# Designing a minibinder against Nitrosococcus UspA

The target, the universal stress protein UspA from Nitrosococcus: MSAEFKIIIVPIDGSESSQRAARFGDSLAKATGRKMRFLYVFPATPNEVVGMSQLSREDIERAKEESARRALDKAHRAIGDPEREIEEQVLFGDPAEEIIRYIDYLAEQSEQPLVVMGRRGLSRIESLLLGSVSEKVIRYANGAVTIVQ

The starting minibinder, 68 residues long: VNPSDIIMGVKTKKHLIVFTPYEEGIGLVRVYKKDSDLLLEIKELDIKGKTAEETVLNFLEEAEKYAN

Here is the predicted structure of the unmutated complex.
């Protein structure tokens, strides 16, 4: 695989860590003339035991869309450039698995992705799993990876 | 964002190349055998006076040496 890149992918989860990653990704995109894309992964978690209560499928889908929109809007605000056109991609599933799969897909299409992501912020499980998403991505994704601390 | 705020990795055909900050003005580039914890090489990368963006590009140039 070439060490060159054509597109910057920034995983976004609404955390300050992902906002710092978005700012650096934008700075890098401007410095290199490359495009940037935000990637939001809605986690498939049972945390909302709401599916056992009174929410319809339509309500659940609307909540997923609203959560993605809120996280992505924070990333756009962190950039602070309203004229900045940034592509968005939303995925569903385990964050590490979906990010790796998406990056591998882009690499297979010769898009030569570079991932810019925060060190932490994609998991609710504290000290044992914080950073595990970024570690898996750096180890397993077929693309260049930058972790912003 | 400064060079000391980033960690980088690139996986090539035979290697995983990883950058971490080390000391003031110096980062370390570690070269591992692909899909292994076997460390093959450690080298330094000068980051003194460099931006994080420059450091990303310099690291990618270094990693390209292992693209085979």
């Amino acid at each position: 695989m070439s060490a060159e890149f054509k597109i910057i992918i920034v995983p976004i989860d609404g955390s300050e860590s992902s906002q710092r990653a978005a700012r650096f990704g934008d700075s890098l995109a401007k410095a290199t003339g490359r495009k940037m894309r935000f990637l939001y992964v809605f986690p498939a978690t049972p945390n909302e035991v709401v599916g056992m209560s009174q929410l319809s499928r339509e309500d659940i889908e609307r909540a997923k869309e609203e959560s993605a929109r809120r996280a992505l809007d924070k990333a756009h605000r962190a950039i602070g450039d309203p004229e900045r056109e940034i592509e968005e991609q939303v995925l569903f599933g385990d964050p590490a698995e979906e990010i790796i799969r998406y990056i591998d897909y882009l690499a297979e299409q010769s898009e030569q992705p570079l991932v810019v992501m925060g060190r932490r912020g994609l998991s609710r499980i504290e000290s044992l799993l914080l950073g595990s998403v970024s570690e898996k991505v750096i180890r397993y994704a077929n693309g260049a990876v930058t972790i912003v601390q | 964002v400064n060079p000391s705020d980033i960690i980088m990795g690139v996986k090539t055909k035979k290697h995983l190349i990883v950058f971490t900050p080390y000391e003031e003005g110096i980062g370390l580039v570690r070269v591992y055998k692909k899909d292994s914890d076997l460390l093959l090489e450690i080298k330094e990368l000068d980051i003194k006076g460099k931006t994080a963006e420059e450091t990303v590009l310099n690291f990618l140039e270094e990693a390209e040496k292992y693209a085979n």

The site combines a strand edge with a largely hydrophobic helix face. The binder's first strand and the loop before it pair with the target's C-terminal segment through backbone hydrogen bonds to target V145, I147 and Q149. The binder's helix lies against target F24, S27, L28, A31 and T32 and extends toward the target's N-terminal loop. Binder K11 meets target Y140, and binder D37 forms a salt bridge with target R139.

All structures and binding effects described here are computed, not measured. Each design modifies the working design, meaning the best one so far.

## Design 1: I7→V/E53→R

Binder I7, in the first strand, pairs with and packs against target I147. Binder E53, in the helix, touches target F24, S27, L28 and A31 and hydrogen-bonds to S27. Is I7→V/E53→R an improvement or a regression in predicted binding?

A regression, so the starting sequence stays. V7 keeps the contacts of I7, while R53 keeps the hydrogen bond but loses target A31. That loss, the reversed charge or the smaller side chain at position 7 could each contribute.

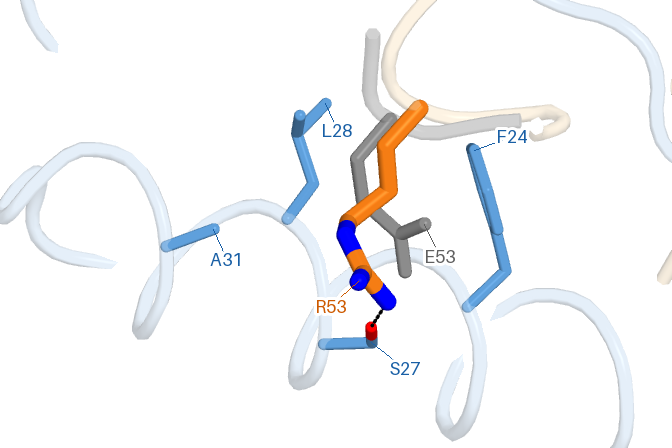
Binder E53→R, with the old side chain in gray, the new one in orange, and target F24, S27, L28 and A31 in blue. Each close-up shows one of several predicted models, with close polar atoms joined by dashes; some don't hold up in repeat predictions, and the text doesn't count them.

## Design 2: L60→Y/A63→L

In the binder's helix, L60 rests on target A3 and F5, while A63 has no lasting contact with the target. Does L60→Y/A63→L hurt binding?

Yes, it is predicted to, and the pair is dropped. Y60 keeps the old partners and also reaches target L114 and A144, while L63 gains none. The larger side chains may fit poorly, but the contacts do not explain the decline. Touching more of the target does not guarantee a better design.

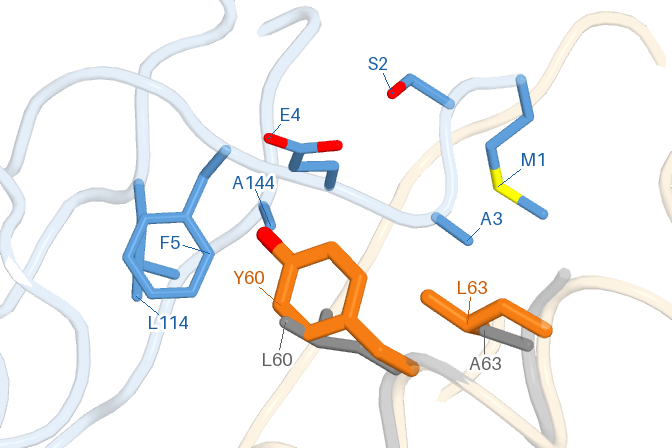
Binder L60→Y/A63→L with target M1, S2, A3, E4, F5, L114 and A144.

## Design 3: M8→I

Binder M8 sits in the first strand, against target T146. Is M8→I likely to strengthen binding?

No, the predicted effect is about neutral, and M8 stays. Isoleucine also lies against target T146. Its branched side chain generally suits strands, but here it seems to do only what methionine already does.

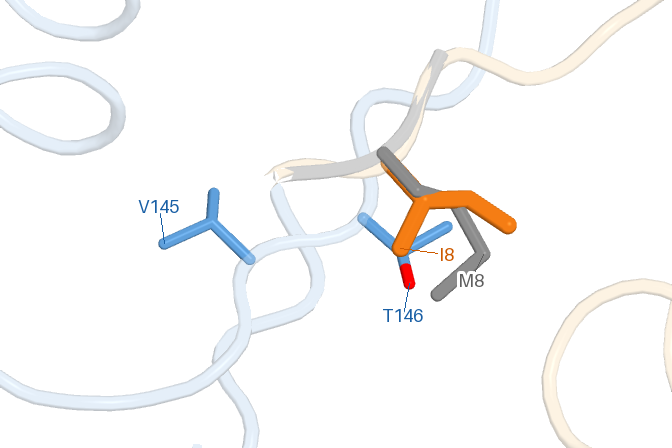
Binder M8→I beside target V145 and T146.

## Design 4: E53→K

Binder E53 lies across target F24, S27, L28 and A31, with a hydrogen bond to S27. Is the E53→K design a weaker or stronger partner for the target?

Weaker, by the prediction, so glutamate stays. Like arginine, lysine retains the hydrogen bond and gives up target A31. This time the replacement stands alone, which suggests that the lost packing, the positive charge or both are unfavorable on this helix face.

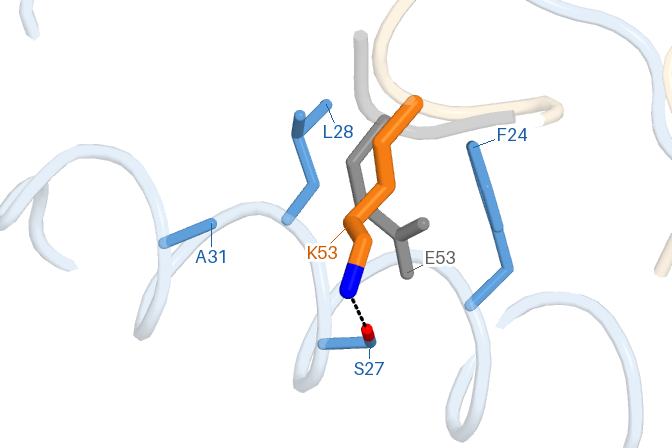
Binder E53→K against target F24, S27, L28 and A31.

## Design 5: G9→I/E53→F

Binder G9 pairs through its backbone with target V145, and binder E53 spans the target helix from F24 to A31. How does G9→I/E53→F change affinity?

It is predicted to lower it greatly, and the pair is discarded. The binder can no longer be placed reliably on the target, so there are no new contacts to interpret. Adding bulk to both the strand and the helix may keep the surfaces from meeting, though neither replacement can be blamed alone.

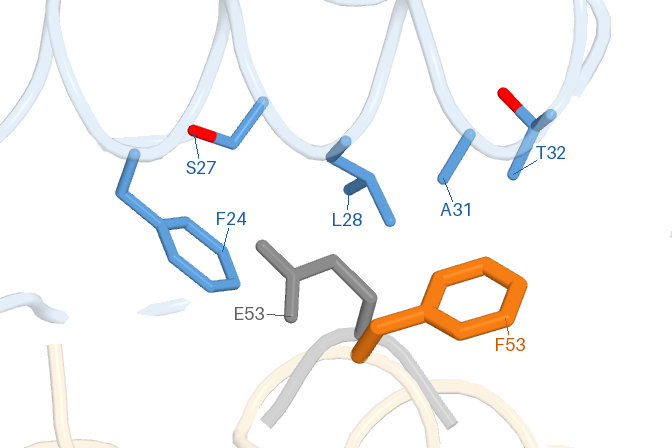
Binder E53→F with target F24, S27, L28, A31 and T32.

## Design 6: V56→I

Binder V56 points from the helix onto target F24 and L28. Is binding up, down or flat after V56→I?

Down, in the prediction, so valine stays. I56 keeps both partners and adds target T146, but binder E53 stops packing against target S27, and binder L57 loses target T32. One extra carbon may be enough to shift the helix and loosen the neighboring contacts.

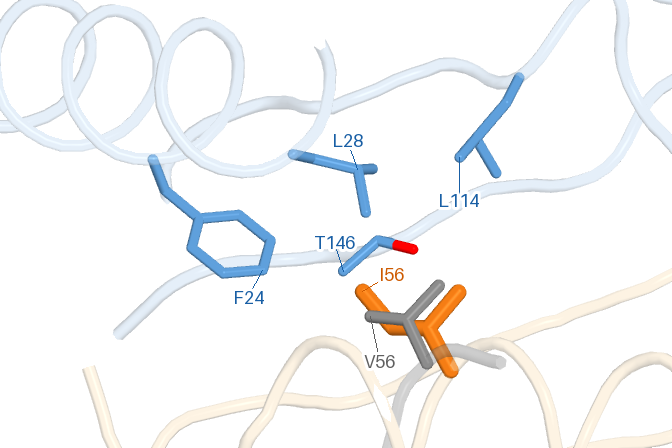
Binder V56→I among target F24, L28, L114 and T146.

## Design 7: L16→F

Binder L16, in the second strand, only grazes target I138. For predicted binding, is L16→F an improvement or a regression?

An improvement, and F16 enters the working design. The ring packs against target I138, probably covering hydrophobic surface that leucine hardly reaches. The gain comes even though binder I7 no longer packs against target I147 and binder D37 loses its salt bridge to target R139, so those contacts appear dispensable.

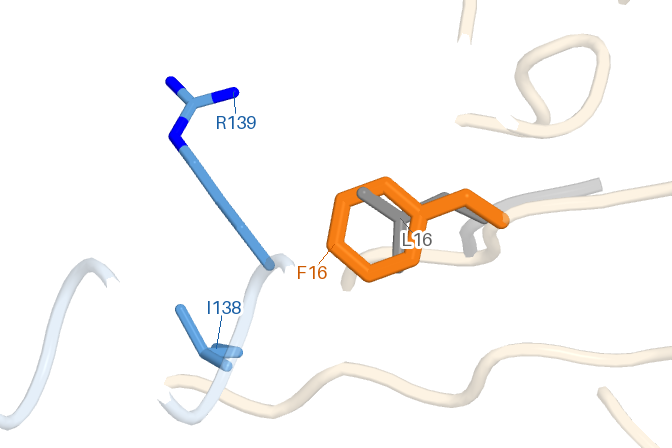
Binder L16→F beside target I138 and R139.

## Design 8: M8→I

With F16 in place, binder M8 still rests on target T146. Does M8→I hurt binding in this setting?

No, predicted binding is essentially unchanged, and M8 stays. I8 keeps the contact with target T146, while binder V56 loses target L28 at no evident cost. In both backgrounds, either hydrophobic side chain seems adequate.

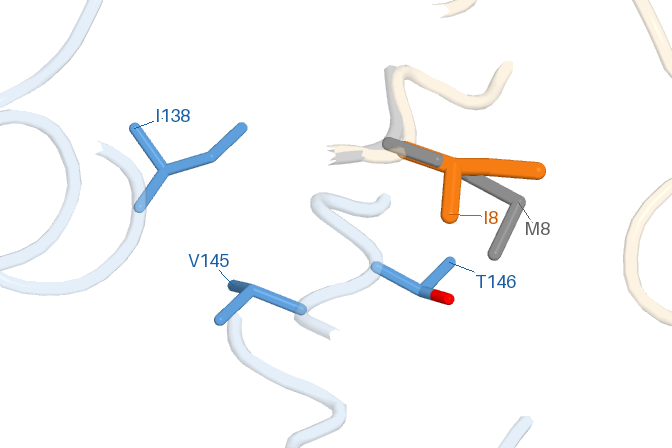
Binder M8→I with target I138, V145 and T146.

## Design 9: M8→Q/E53→M

Binder M8 touches target T146, while binder E53 touches target F24, S27, L28 and A31 and hydrogen-bonds to S27. Is M8→Q/E53→M likely to strengthen binding?

No, it is predicted to be roughly neutral and is not adopted. Q8 still meets target T146. M53 gives up target F24 and the hydrogen bond but packs against S27, L28 and A31. Binder L57 takes over from V56 on target L28, and binder D5 gains packing against target Q149.

Unless the replacements offset each other, position 53 needs neither a negative charge nor the hydrogen bond. Methionine may be tolerated because, unlike lysine and arginine, it is uncharged and keeps target A31.

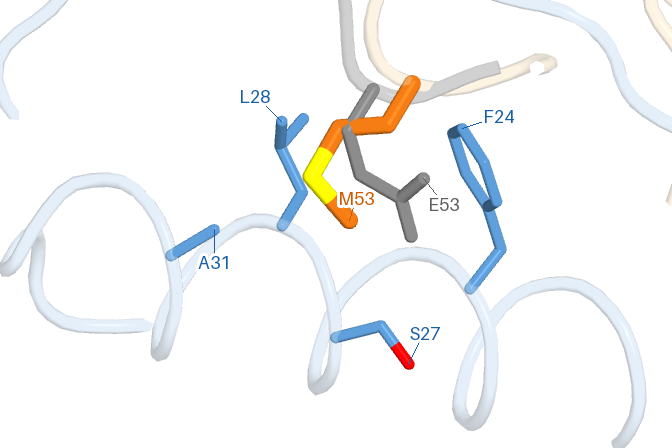
Binder E53→M against target F24, S27, L28 and A31.

## Design 10: L60→I

In the working design, binder L60 leans on target F5. Does L60→I make the binder a weaker or stronger partner?

Apparently neither, by the prediction, so leucine stays. I60 touches target E4 instead of F5. The target's N-terminal loop may be adaptable enough to accept a differently branched side chain of the same size.

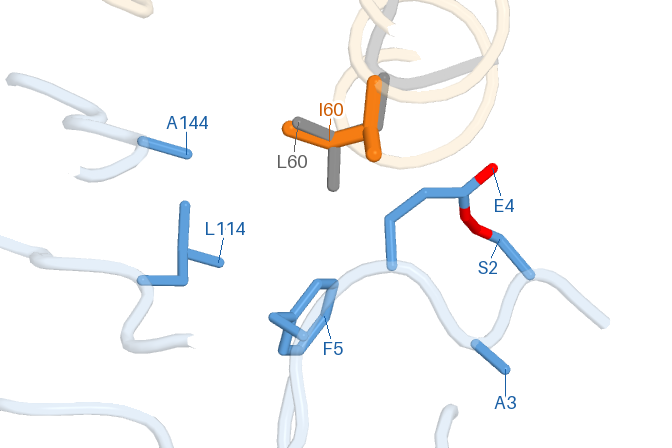
Binder L60→I with target S2, A3, E4, F5, L114 and A144.

## Design 11: E23→K

Binder E23 lies in the second strand and makes no persistent contact with the target. How does E23→K change affinity?

It is predicted to raise it, and K23 joins F16 in the working design. Lysine makes no persistent contact either, so the interface contacts do not explain the gain. Reversing the charge might help the binder's own fold or its longer-range electrostatics.

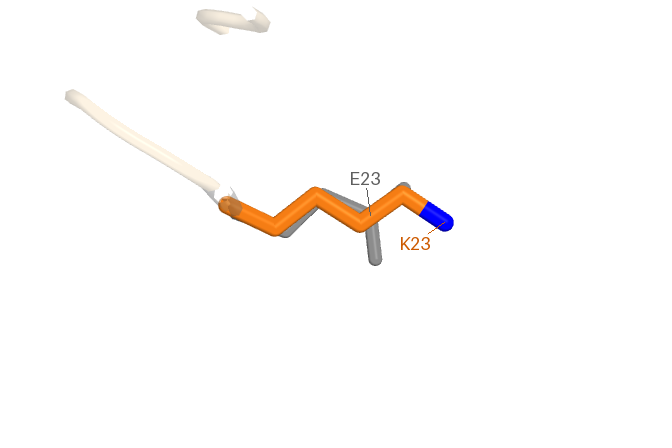
Binder E23→K, with no target residue near enough to be drawn.

## Design 12: F16→M

Binder F16 lies against target I138. Does binding go up, go down or stay flat after F16→M?

Predicted binding stays flat, and F16 is retained. M16 also packs against target I138, while a contact in the working design between binder V10 and target M1 disappears. Position 16 seems to need hydrophobic reach more than an aromatic ring, since methionine and phenylalanine both extend farther than leucine.

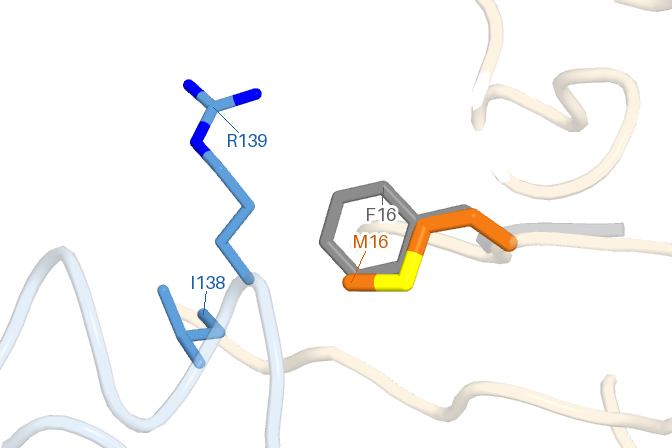
Binder F16→M beside target I138 and R139.

## Design 13: G9→L

Binder G9 has no side chain and hydrogen-bonds to the backbone of target V145. In predicted binding, is G9→L an improvement or a regression?

A regression, so glycine stays. L9 preserves the backbone bond and reaches target I138. Binder K11 gains packing against target R139 and a hydrogen bond to its backbone, while binder V10 loses target M1. These contacts offer no clear cause, but a bulky side chain may crowd the space beside the paired strands.

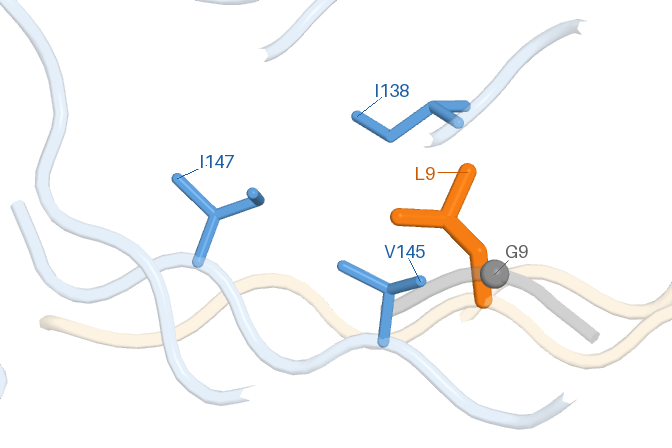
Binder G9→L among target I138, V145 and I147.

## Design 14: V1→L/P21→L

Binder V1, in the opening loop, touches target F24 and V148. Binder P21, in the second strand, has no stable target contact. Does V1→L/P21→L hurt binding?

Yes, predicted binding suffers, and neither replacement is kept. L1 holds target F24 but loses V148, and L21 finds no partner. Binder V10, E53 and V56 lose target M1, A31 and L28 respectively, although binder K11 gains a hydrogen bond to the backbone of target R139. Leucine may fit poorly at the terminus, or removing proline may alter the fold; this design cannot separate the two.

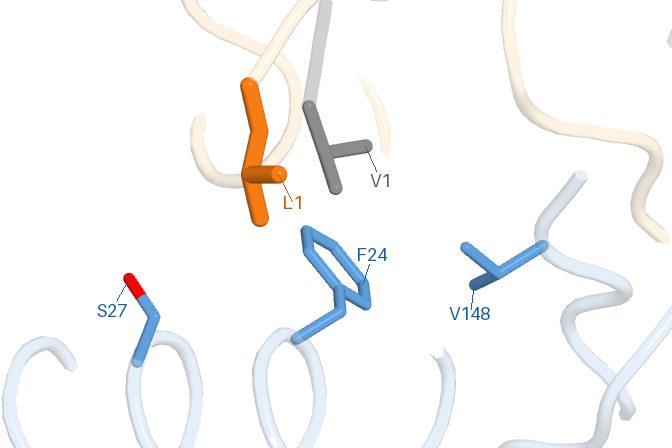
Binder V1→L with target F24, S27 and V148.

## Design 15: E61→Q

Binder E61, in the helix, just brushes target A3. Is E61→Q likely to strengthen binding?

No, the computed effect is about neutral, and E61 stays. Q61 has no lasting target contact, and binder V10 loses target M1. The charge at this peripheral position seems to matter little.

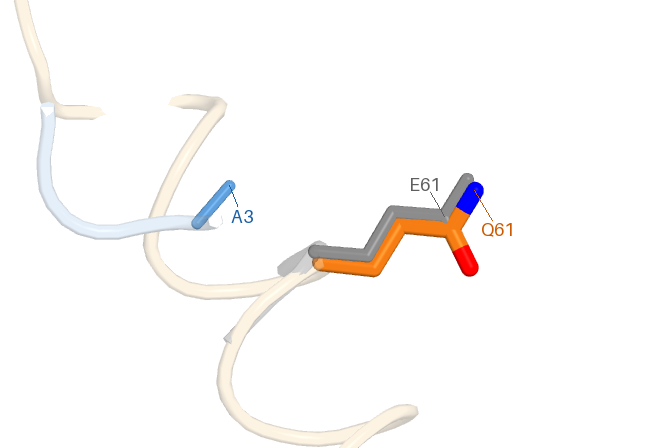
Binder E61→Q near target A3.

## Design 16: K11→R/T12→F

Binder K11 ends the first strand and hydrogen-bonds to the backbone of target Y140. Binder T12, in the following loop, scarcely reaches target M1. Is the K11→R/T12→F design a weaker or stronger partner?

Stronger, the prediction suggests, and both replacements enter the working design. R11 hydrogen-bonds to the backbone of target R139 and lies against R139 and Y140. F12 covers target M1, S2 and A3. Binder E64 gains a hydrogen bond to target S2, while binder V10 loses target M1.

The ring may give the target's N-terminal loop a surface to settle on, and arginine offers a broad, flat group for packing and hydrogen bonding. Either or both could account for the gain.

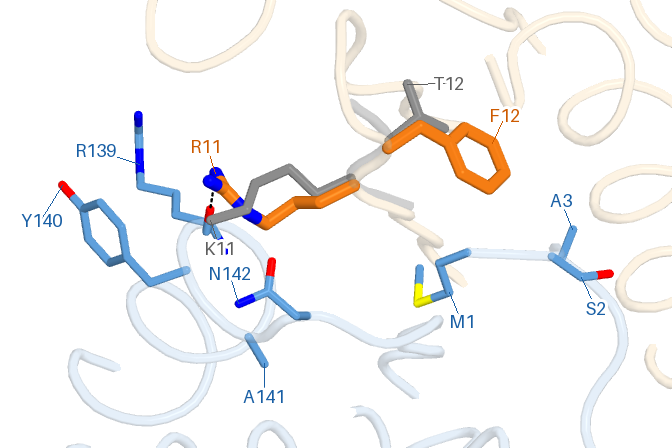
Binder K11→R/T12→F with target M1, S2, A3, R139, Y140, A141 and N142.

## Design 17: A67→Y

Binder A67, in the C-terminal loop, makes only glancing contact with target M1. Is binding up, down or flat after A67→Y?

Flat, as computed, so alanine stays. Y67 forms no stable target contact, and binder E64 loses a hydrogen bond to the backbone of target A3. The ring probably adds little because it finds nothing on the target to rest against.

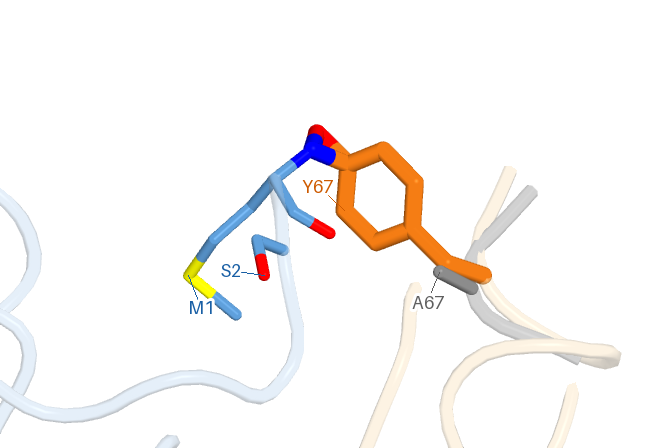
Binder A67→Y near target M1 and S2.

## Design 18: G9→L

With R11 and F12 present, binder G9 still pairs with target V145. How does G9→L change affinity now?

It is predicted to lower it, and glycine is retained. L9 again keeps the backbone bond and touches target I138, but binder F16 loses I138 and binder R11 loses target Y140. Leucine fares worse in both backgrounds, which supports the idea that bulk here disturbs the surrounding fit.

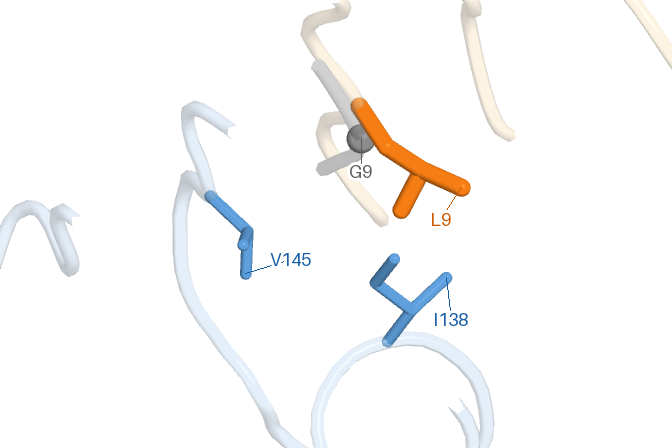
Binder G9→L beside target I138 and V145.

## The best design

Design 16 is the best overall, carrying K11→R/T12→F/L16→F/E23→K. It is predicted to bind far better than the starting minibinder, and its interface is modelled with confidence.

Its sequence: VNPSDIIMGVRFKKHFIVFTPYKEGIGLVRVYKKDSDLLLEIKELDIKGKTAEETVLNFLEEAEKYAN

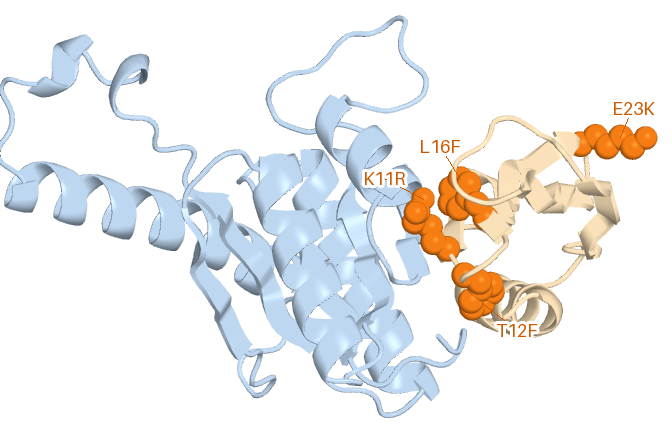
The whole final complex, with the target in pale blue, the binder in pale orange and the side chains that differ from the start as orange spheres.

## What this target wants from a binder

The predictions favor a binder whose backbone at positions 5, 7 and 9 pairs with target Q149, I147 and V145. Glycine is preferred to leucine at binder position 9. Position 8 is more forgiving, accepting methionine, isoleucine and, in a paired replacement, glutamine.

Against the target helix around F24 and L28, they favor compact hydrophobic side chains: valine at binder position 56 and possibly at position 1. Binder position 53 does best with a side chain that reaches target A31 without a positive charge, namely glutamate or apparently methionine. Farther along the binder's helix, leucine or isoleucine serves at position 60.

The predicted gains lie around this core. Binder position 16 benefits from a hydrophobic side chain long enough to reach target I138. Binder R11 and F12, favored as a pair, engage target R139 and Y140 and the target's N-terminal loop, which binder E64 also holds. Binder K23 helps without any steady target contact.

The predictions argue against bulk at binder positions 9 and 56, lysine and probably arginine at 53, and the larger Y60 and L63 together. They favor extending side chains that fall just short of the target, provided the new side chain finds a partner and leaves the core fit intact.